User: The target is a PIN domain-containing protein from the Bacteroidota/Chlorobiota group.

Target sequence: MKSKNQRIILDTNLWISFLISKNYSQLDEIIFERKCILIFSEELLNEFLEVIKRPKLRRFFSQEDTENLIETIEEYAEFITVTSKVEVCRDEKDNFLLSLSKDSNANFLITGDKDLLVLEKFEQTNIVTIAQFLETK

Starting minibinder: LYFLDLKFKGLGKITKKEFKKGTTELYYILADDEDNDEEDNRILYSIARNMVYMYAGEHGIKIVDQ

In silico complex, binder last:
Amino acid sequence: MKSKNQRIILDTNLWISFLISKNYSQLDEIIFERKCILIFSEELLNEFLEVIKRPKLRRFFSQEDTENLIETIEEYAEFITVTSKVEVCRDEKDNFLLSLSKDSNANFLITGDKDLLVLEKFEQTNIVTIAQFLETK
Amino acid sequence: LYFLDLKFKGLGKITKKEFKKGTTELYYILADDEDNDEEDNRILYSIARNMVYMYAGEHGIKIVDQ
Repeated sequence: MKSKNQRIILDTNLWISFLISKNYSQLDEIIFERKCILIFSEELLNEFLEVIKRPKLRRFFSQEDTENLIETIEEYAEFITVTSKVEVCRDEKDNFLLSLSKDSNANFLITGDKDLLVLEKFEQTNIVTIAQFLETK
Repeated sequence: LYFLDLKFKGLGKITKKEFKKGTTELYYILADDEDNDEEDNRILYSIARNMVYMYAGEHGIKIVDQ
């Protein structure tokens, strides 16, 4: 009955937050215990790679942890080719996340971005914080 | 320090010592670094907020913030 695997998108800044905090037990819970299907795209991966190269952020990343995370993403994520062009938000990066949500049939978009959170839901996708997501079972 | 108090007003009591070491250092950079460009500030602030959400989720704390 509860056999359906949740399809989730984590925004770029949330991924960075996991790297900096080293809160890998929460990631392991999401991926391996809850068996969530991670949704990615080339654009989202490229954004992540650009952020980790910023000088202000570089001091927080070990090369080893970053490489291990990328390997995990490439092994476990489902990569989606995004074709929708959503124009709901004023920020193009937020609109891209909504487009990815639509094209991937995502159940959750997990973000800390208030401009996305205020929507609460976009089509079939619930927009929640990581705290809110972890409350679900 | 100050912007975290302002942004999490009404969310419960999350103190500096309850953050991981990296979170504390990130928070300090946000508070004191006038040389950040606007995009760096947006990213660092978003990361700090996410770490509070991770802590809240781990400990069952409800956060209500618009």

Reply: All structures and outcomes here are computed predictions, and none is an experimental measurement.

User: In the first round, would the L44M variant bind less well than the starting design?

Reply: No, it is predicted to bind about as well. In the binder's third helix, L44 rests against the target's L57. Methionine keeps that contact and adds the target's K56, so another greasy side chain seems acceptable. Only improvements are carried forward, so the starting design remains the parent.

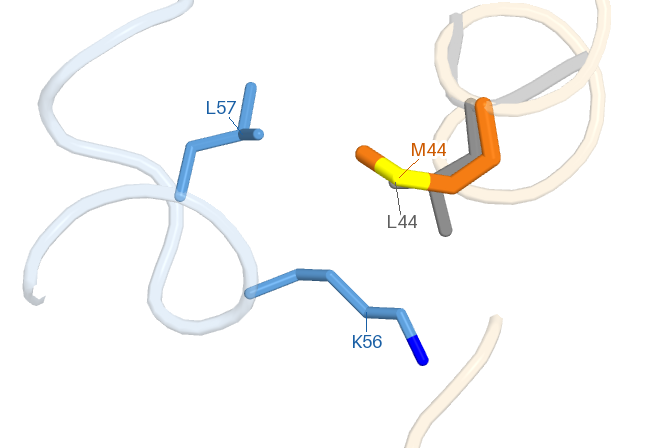
L44M beside K56 and L57, with the old side chain gray, the new one orange and target residues blue. Dashes in these pictures mark polar contacts in a single prediction; only those that persist from model to model count as bonds in the text.

User: What is the expected affinity change for L26I?

Reply: None to speak of. L26, in the second helix, only grazes the target's F60, and isoleucine makes no lasting contact, so little seems to be at stake.

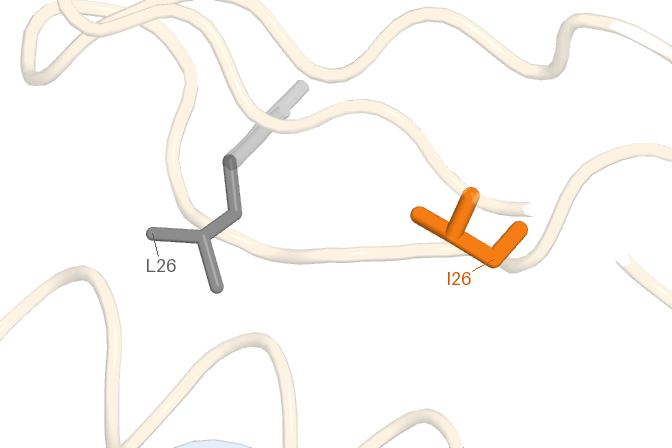
L26I, with the old binder overlaid on the new pose and no target residue close enough to draw.

User: If I introduce E39D, does predicted binding go down?

Reply: No, it holds steady. E39, in the third helix, lies against the target's R54 and forms a salt bridge with its K93. The shorter aspartate pairs with R54 instead, apparently trading one positive partner for another.

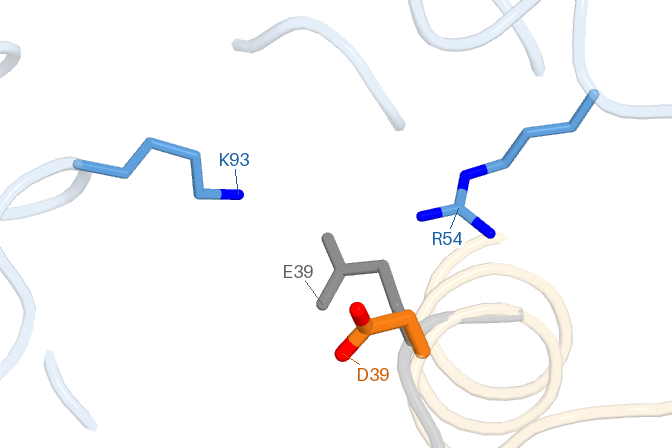
E39D with target R54 and K93.

User: With M54Q, is modelled binding tightened or loosened?

Reply: Tightened, by the look of it, and greatly. This third-helix methionine touches the target's S17 and F18 and makes a backbone hydrogen bond with its Q26. Glutamine keeps these, reaches the target's L14, and hydrogen-bonds to its S17 and S21. An amide of similar length probably satisfies serine hydroxyls that methionine can only cover.

Elsewhere, binder L30 gains contacts with target R59 and F60, and binder L44 with F60, while binder E39 loses its salt bridge and N50 a hydrogen bond. This variant becomes the parent.

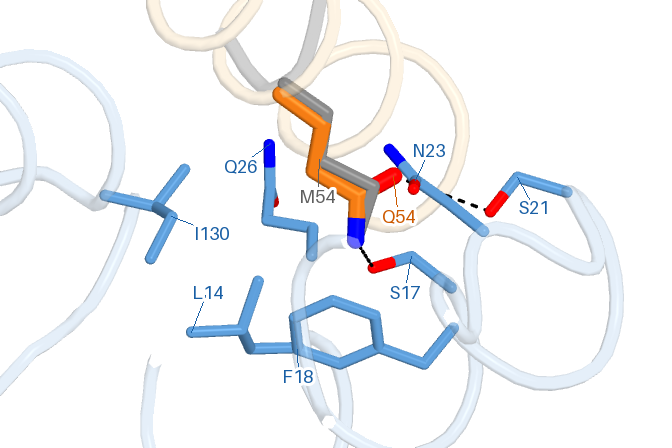
M54Q with target L14, S17, F18, S21 and Q26.

User: Relative to the parent, is Y2P predicted to be a tighter or a looser binder?

Reply: Looser. Neither residue has a stable target contact from this spot in the first helix, but binder L30 loses its hold on the target's R59 and F60. Proline restricts the backbone, so the effect may pass through the fold.

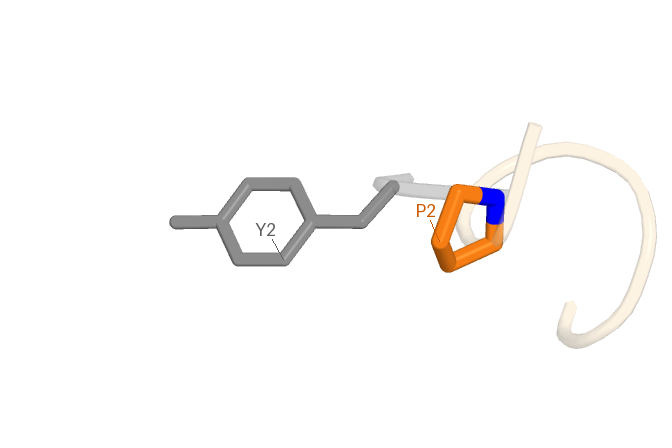
Y2P, with no target residue near enough to draw.

User: Is predicted binding preserved, improved or reduced following N50M?

Reply: Preserved. N50, midway along the third helix, hydrogen-bonds to the backbone of the target's N13 and touches its L14. Methionine instead lies against the target's N13, L14, S17 and T111, while binder S46 lets go of N13. Broader packing plausibly offsets the lost hydrogen bonds.

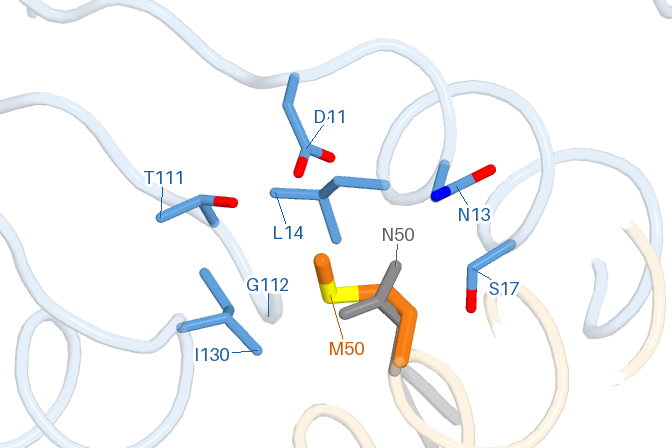
N50M with target N13, L14, S17 and T111.

User: Would G57V bind less well than the parent?

Reply: Yes, less well in the prediction. G57, late in the third helix, just brushes the target's A131 and L134. Valine presses on A131, but binder I43, L44 and Y53 each lose a contact. The added bulk may nudge the helix out of place.

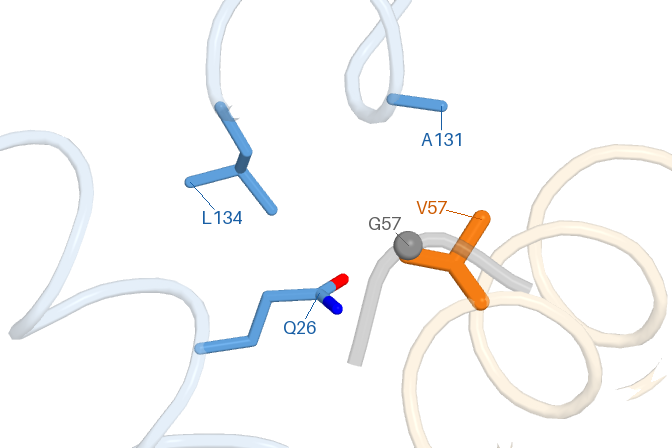
G57V with target Q26, A131 and L134.

User: What affinity change is expected for N36V?

Reply: Essentially none. Both side chains lean on the target's K56 from a binder loop, suggesting that the amide is dispensable in this parent.

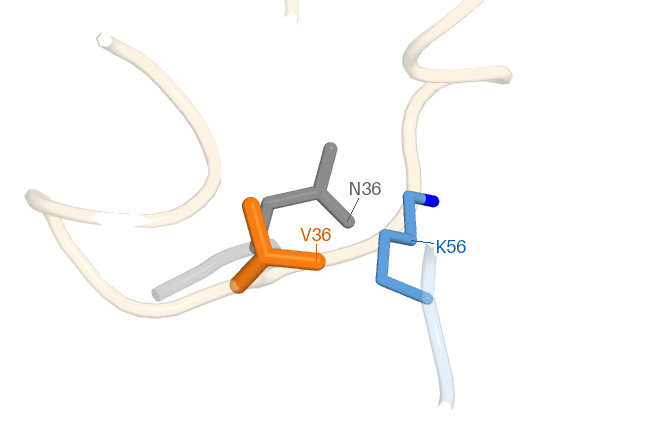
N36V with target K56.

User: So if I introduce A56V, does computed binding go down?

Reply: No, it goes up. Alanine and valine alike only skim the target's A131 from the third helix, but binder Y53 now settles against A131. Valine may help position the tyrosine, though its own contacts don't explain the gain. The mutation joins M54Q in the parent.

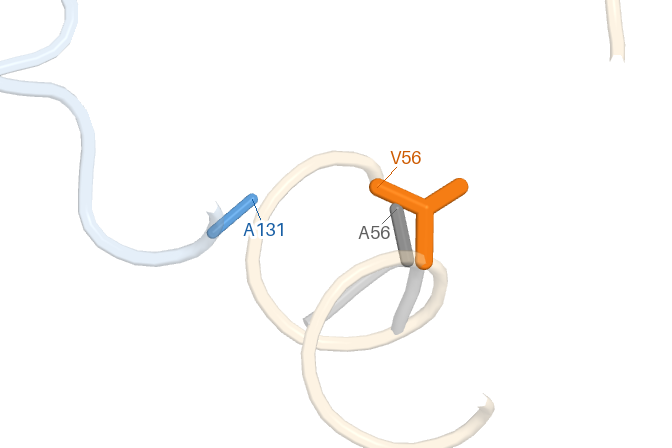
A56V with target A131.

User: Does S46N tighten or loosen predicted binding?

Reply: It appears to loosen it. S46, in the third helix, touches the target's N13 and hydrogen-bonds to it. Asparagine keeps the touch but loses the bond, so the small hydroxyl probably suits the spacing better.

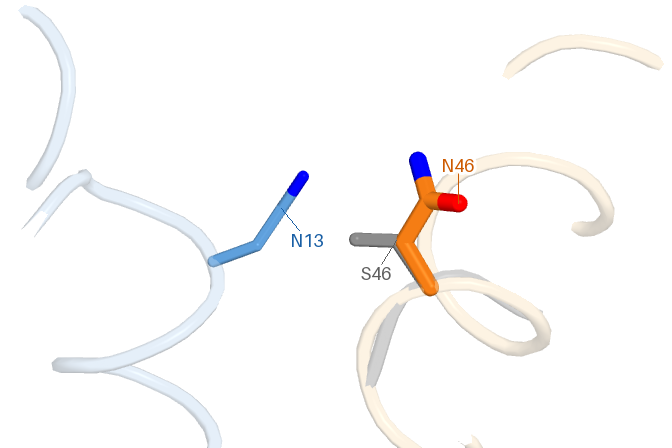
S46N with target N13.

User: Is K20E a tighter or a looser binder than the parent?

Reply: Neither; predicted affinity matches. K20, in the second helix, has no regular target partner, whereas glutamate forms a salt bridge with the target's K114. However, binder R49 loses its hydrogen bond to the target's G112 backbone and comes near the like-charged K114, perhaps cancelling the benefit.

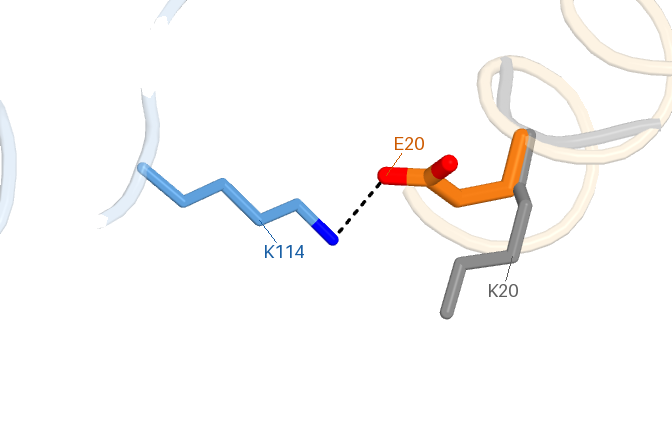
K20E with target K114.

User: Following D32N, is modelled binding preserved, improved or reduced?

Reply: Preserved. The loop residue D32 has only a glancing contact with the target's R59, and asparagine has no persistent one. This charge seems to contribute little.

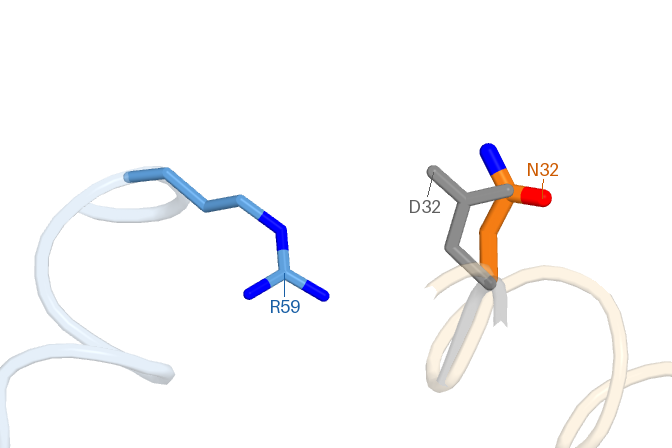
D32N with target R59.

User: Would L44E be expected to bind less well than the parent?

Reply: Yes, less well. L44 now sits against the target's L57 and F60. Glutamate keeps only L57, and neighboring binder I43 loses its own contact with that leucine. Since methionine is tolerated in the earlier round, this patch probably prefers a hydrophobic partner to a charge.

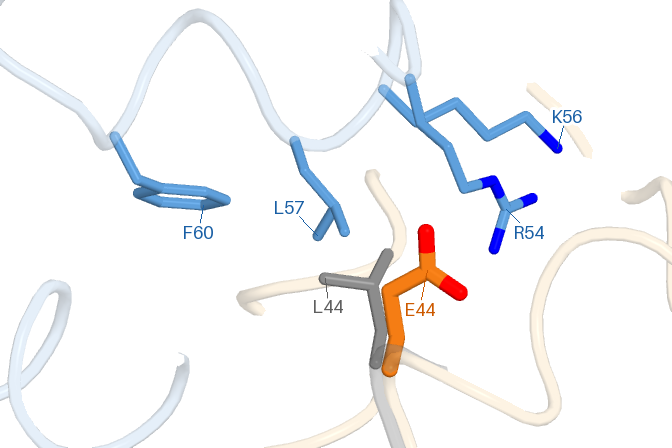
L44E with target R54, K56, L57 and F60.

User: What is the expected affinity change for Q54Y?

Reply: A large decrease. Tyrosine keeps the target's F18, touches its N23, I130 and L134, and hydrogen-bonds to its Q26. But glutamine's bonds to the target's S17 and S21 vanish, as does the one from binder E58 to N23. The ring's extra contacts seem a poor substitute for that polar fit.

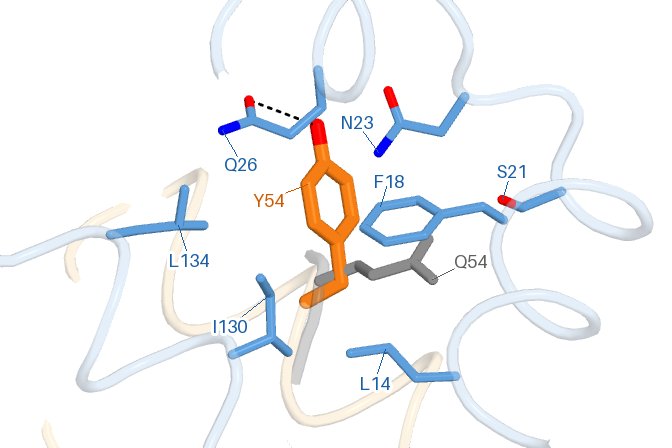
Q54Y with target F18, S21, N23, Q26, I130 and L134.

User: And if I introduce Q54R, does predicted binding go down?

Reply: Yes, it drops sharply. Arginine gives up glutamine's hydrogen bonds and hardly reaches the target's I20 and K22. The binder shifts, and its D37 loses a salt bridge with target R54, though its E39 gains one. Of the four residues tried here, only glutamine bonds to both serines, which likely explains its advantage.

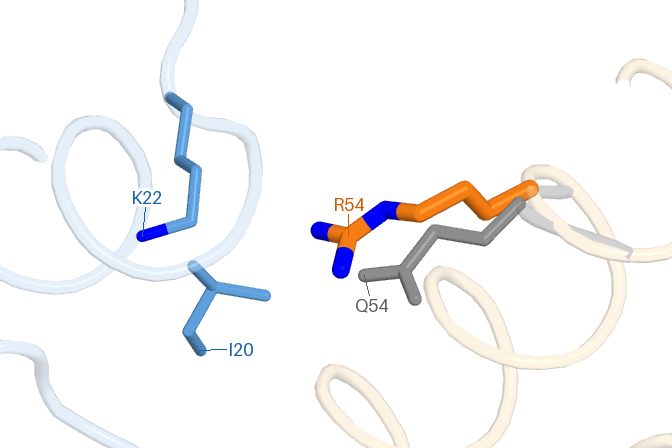
Q54R with target I20 and K22, the old binder overlaid on the new pose.

User: With E39L, is modelled binding tightened or loosened?

Reply: Loosened greatly, it seems. E39 lies against the target's R54, but the leucine variant has no reliable pose, so its contacts are unknown. Aspartate's earlier tolerance suggests that negative charge matters beside this basic patch.

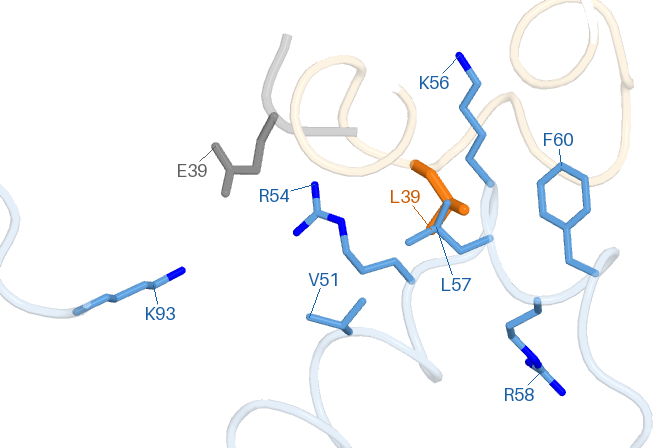
E39L overlaid on the parent's pose, with target R54, K56 and K93.

User: Is Y53M predicted to be tighter or looser than the parent?

Reply: Much looser. From the third helix, Y53 covers the target's G112, T129 and A131. Methionine trades G112 for I130, while binder Q54 loses its bond to target S21 and binder L44 leaves target F60. The broad, rigid ring may steady the whole helix in a way a flexible chain cannot.

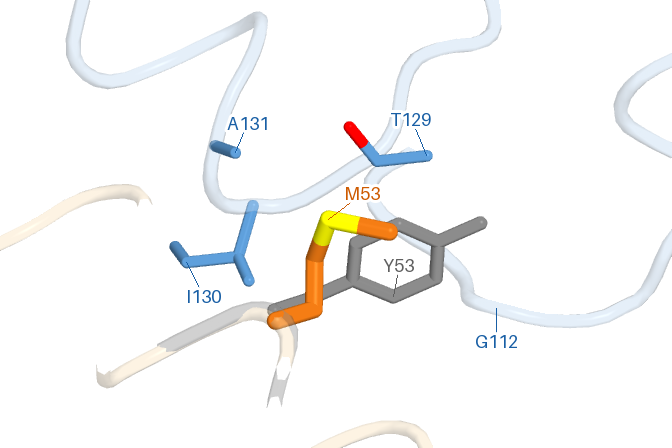
Y53M with target G112, T129, I130 and A131.

User: Is predicted binding preserved, improved or reduced by K62R?

Reply: Reduced. K62, in the second strand, forms a salt bridge with the target's E135, while arginine finds no lasting partner. The charge is unchanged, so side-chain geometry probably matters.

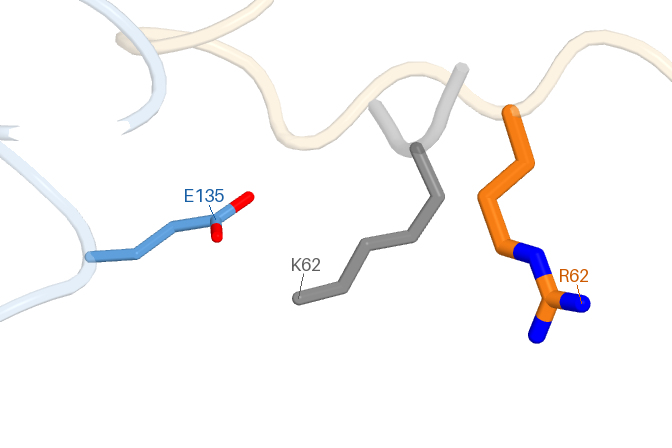
K62R with target E135.

User: Which design comes out best, and what does this target want?

Reply: The best carries the mutations M54Q and A56V. It is predicted to bind far better than the start, with a confidently modelled interface.

Final sequence: LYFLDLKFKGLGKITKKEFKKGTTELYYILADDEDNDEEDNRILYSIARNMVYQYVGEHGIKIVDQ

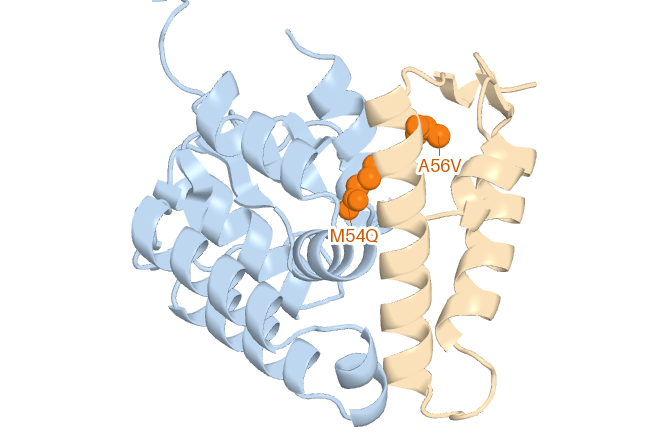
The final complex, with the target pale blue, the binder pale orange and the changed side chains as orange spheres.

The predictions favor a binder whose third helix matches polar and greasy patches in turn. They prefer glutamine at binder position 54 for the target's S17 and S21, tyrosine at 53 over its G112, T129 and A131, and serine at 46 for its N13. Valine is favored over alanine at 56, and glycine over valine at 57.

Hydrophobic binder residues L30, I43, L44, I47 and M51 cover the surface around the target's I16, I20, V51, L57 and F60, although of these only position 44 is tested. Acidic binder residues at 37, 39 and 40 face the target's R54, and lysine at 62 pairs with its E135.

The predictions disfavor bulky replacements at binder position 54, losing the ring at 53 or the acid at 39, glutamate at 44, arginine at 62 and proline at 2. An added contact alone, as with K20E or N50M, does not ensure tighter predicted binding.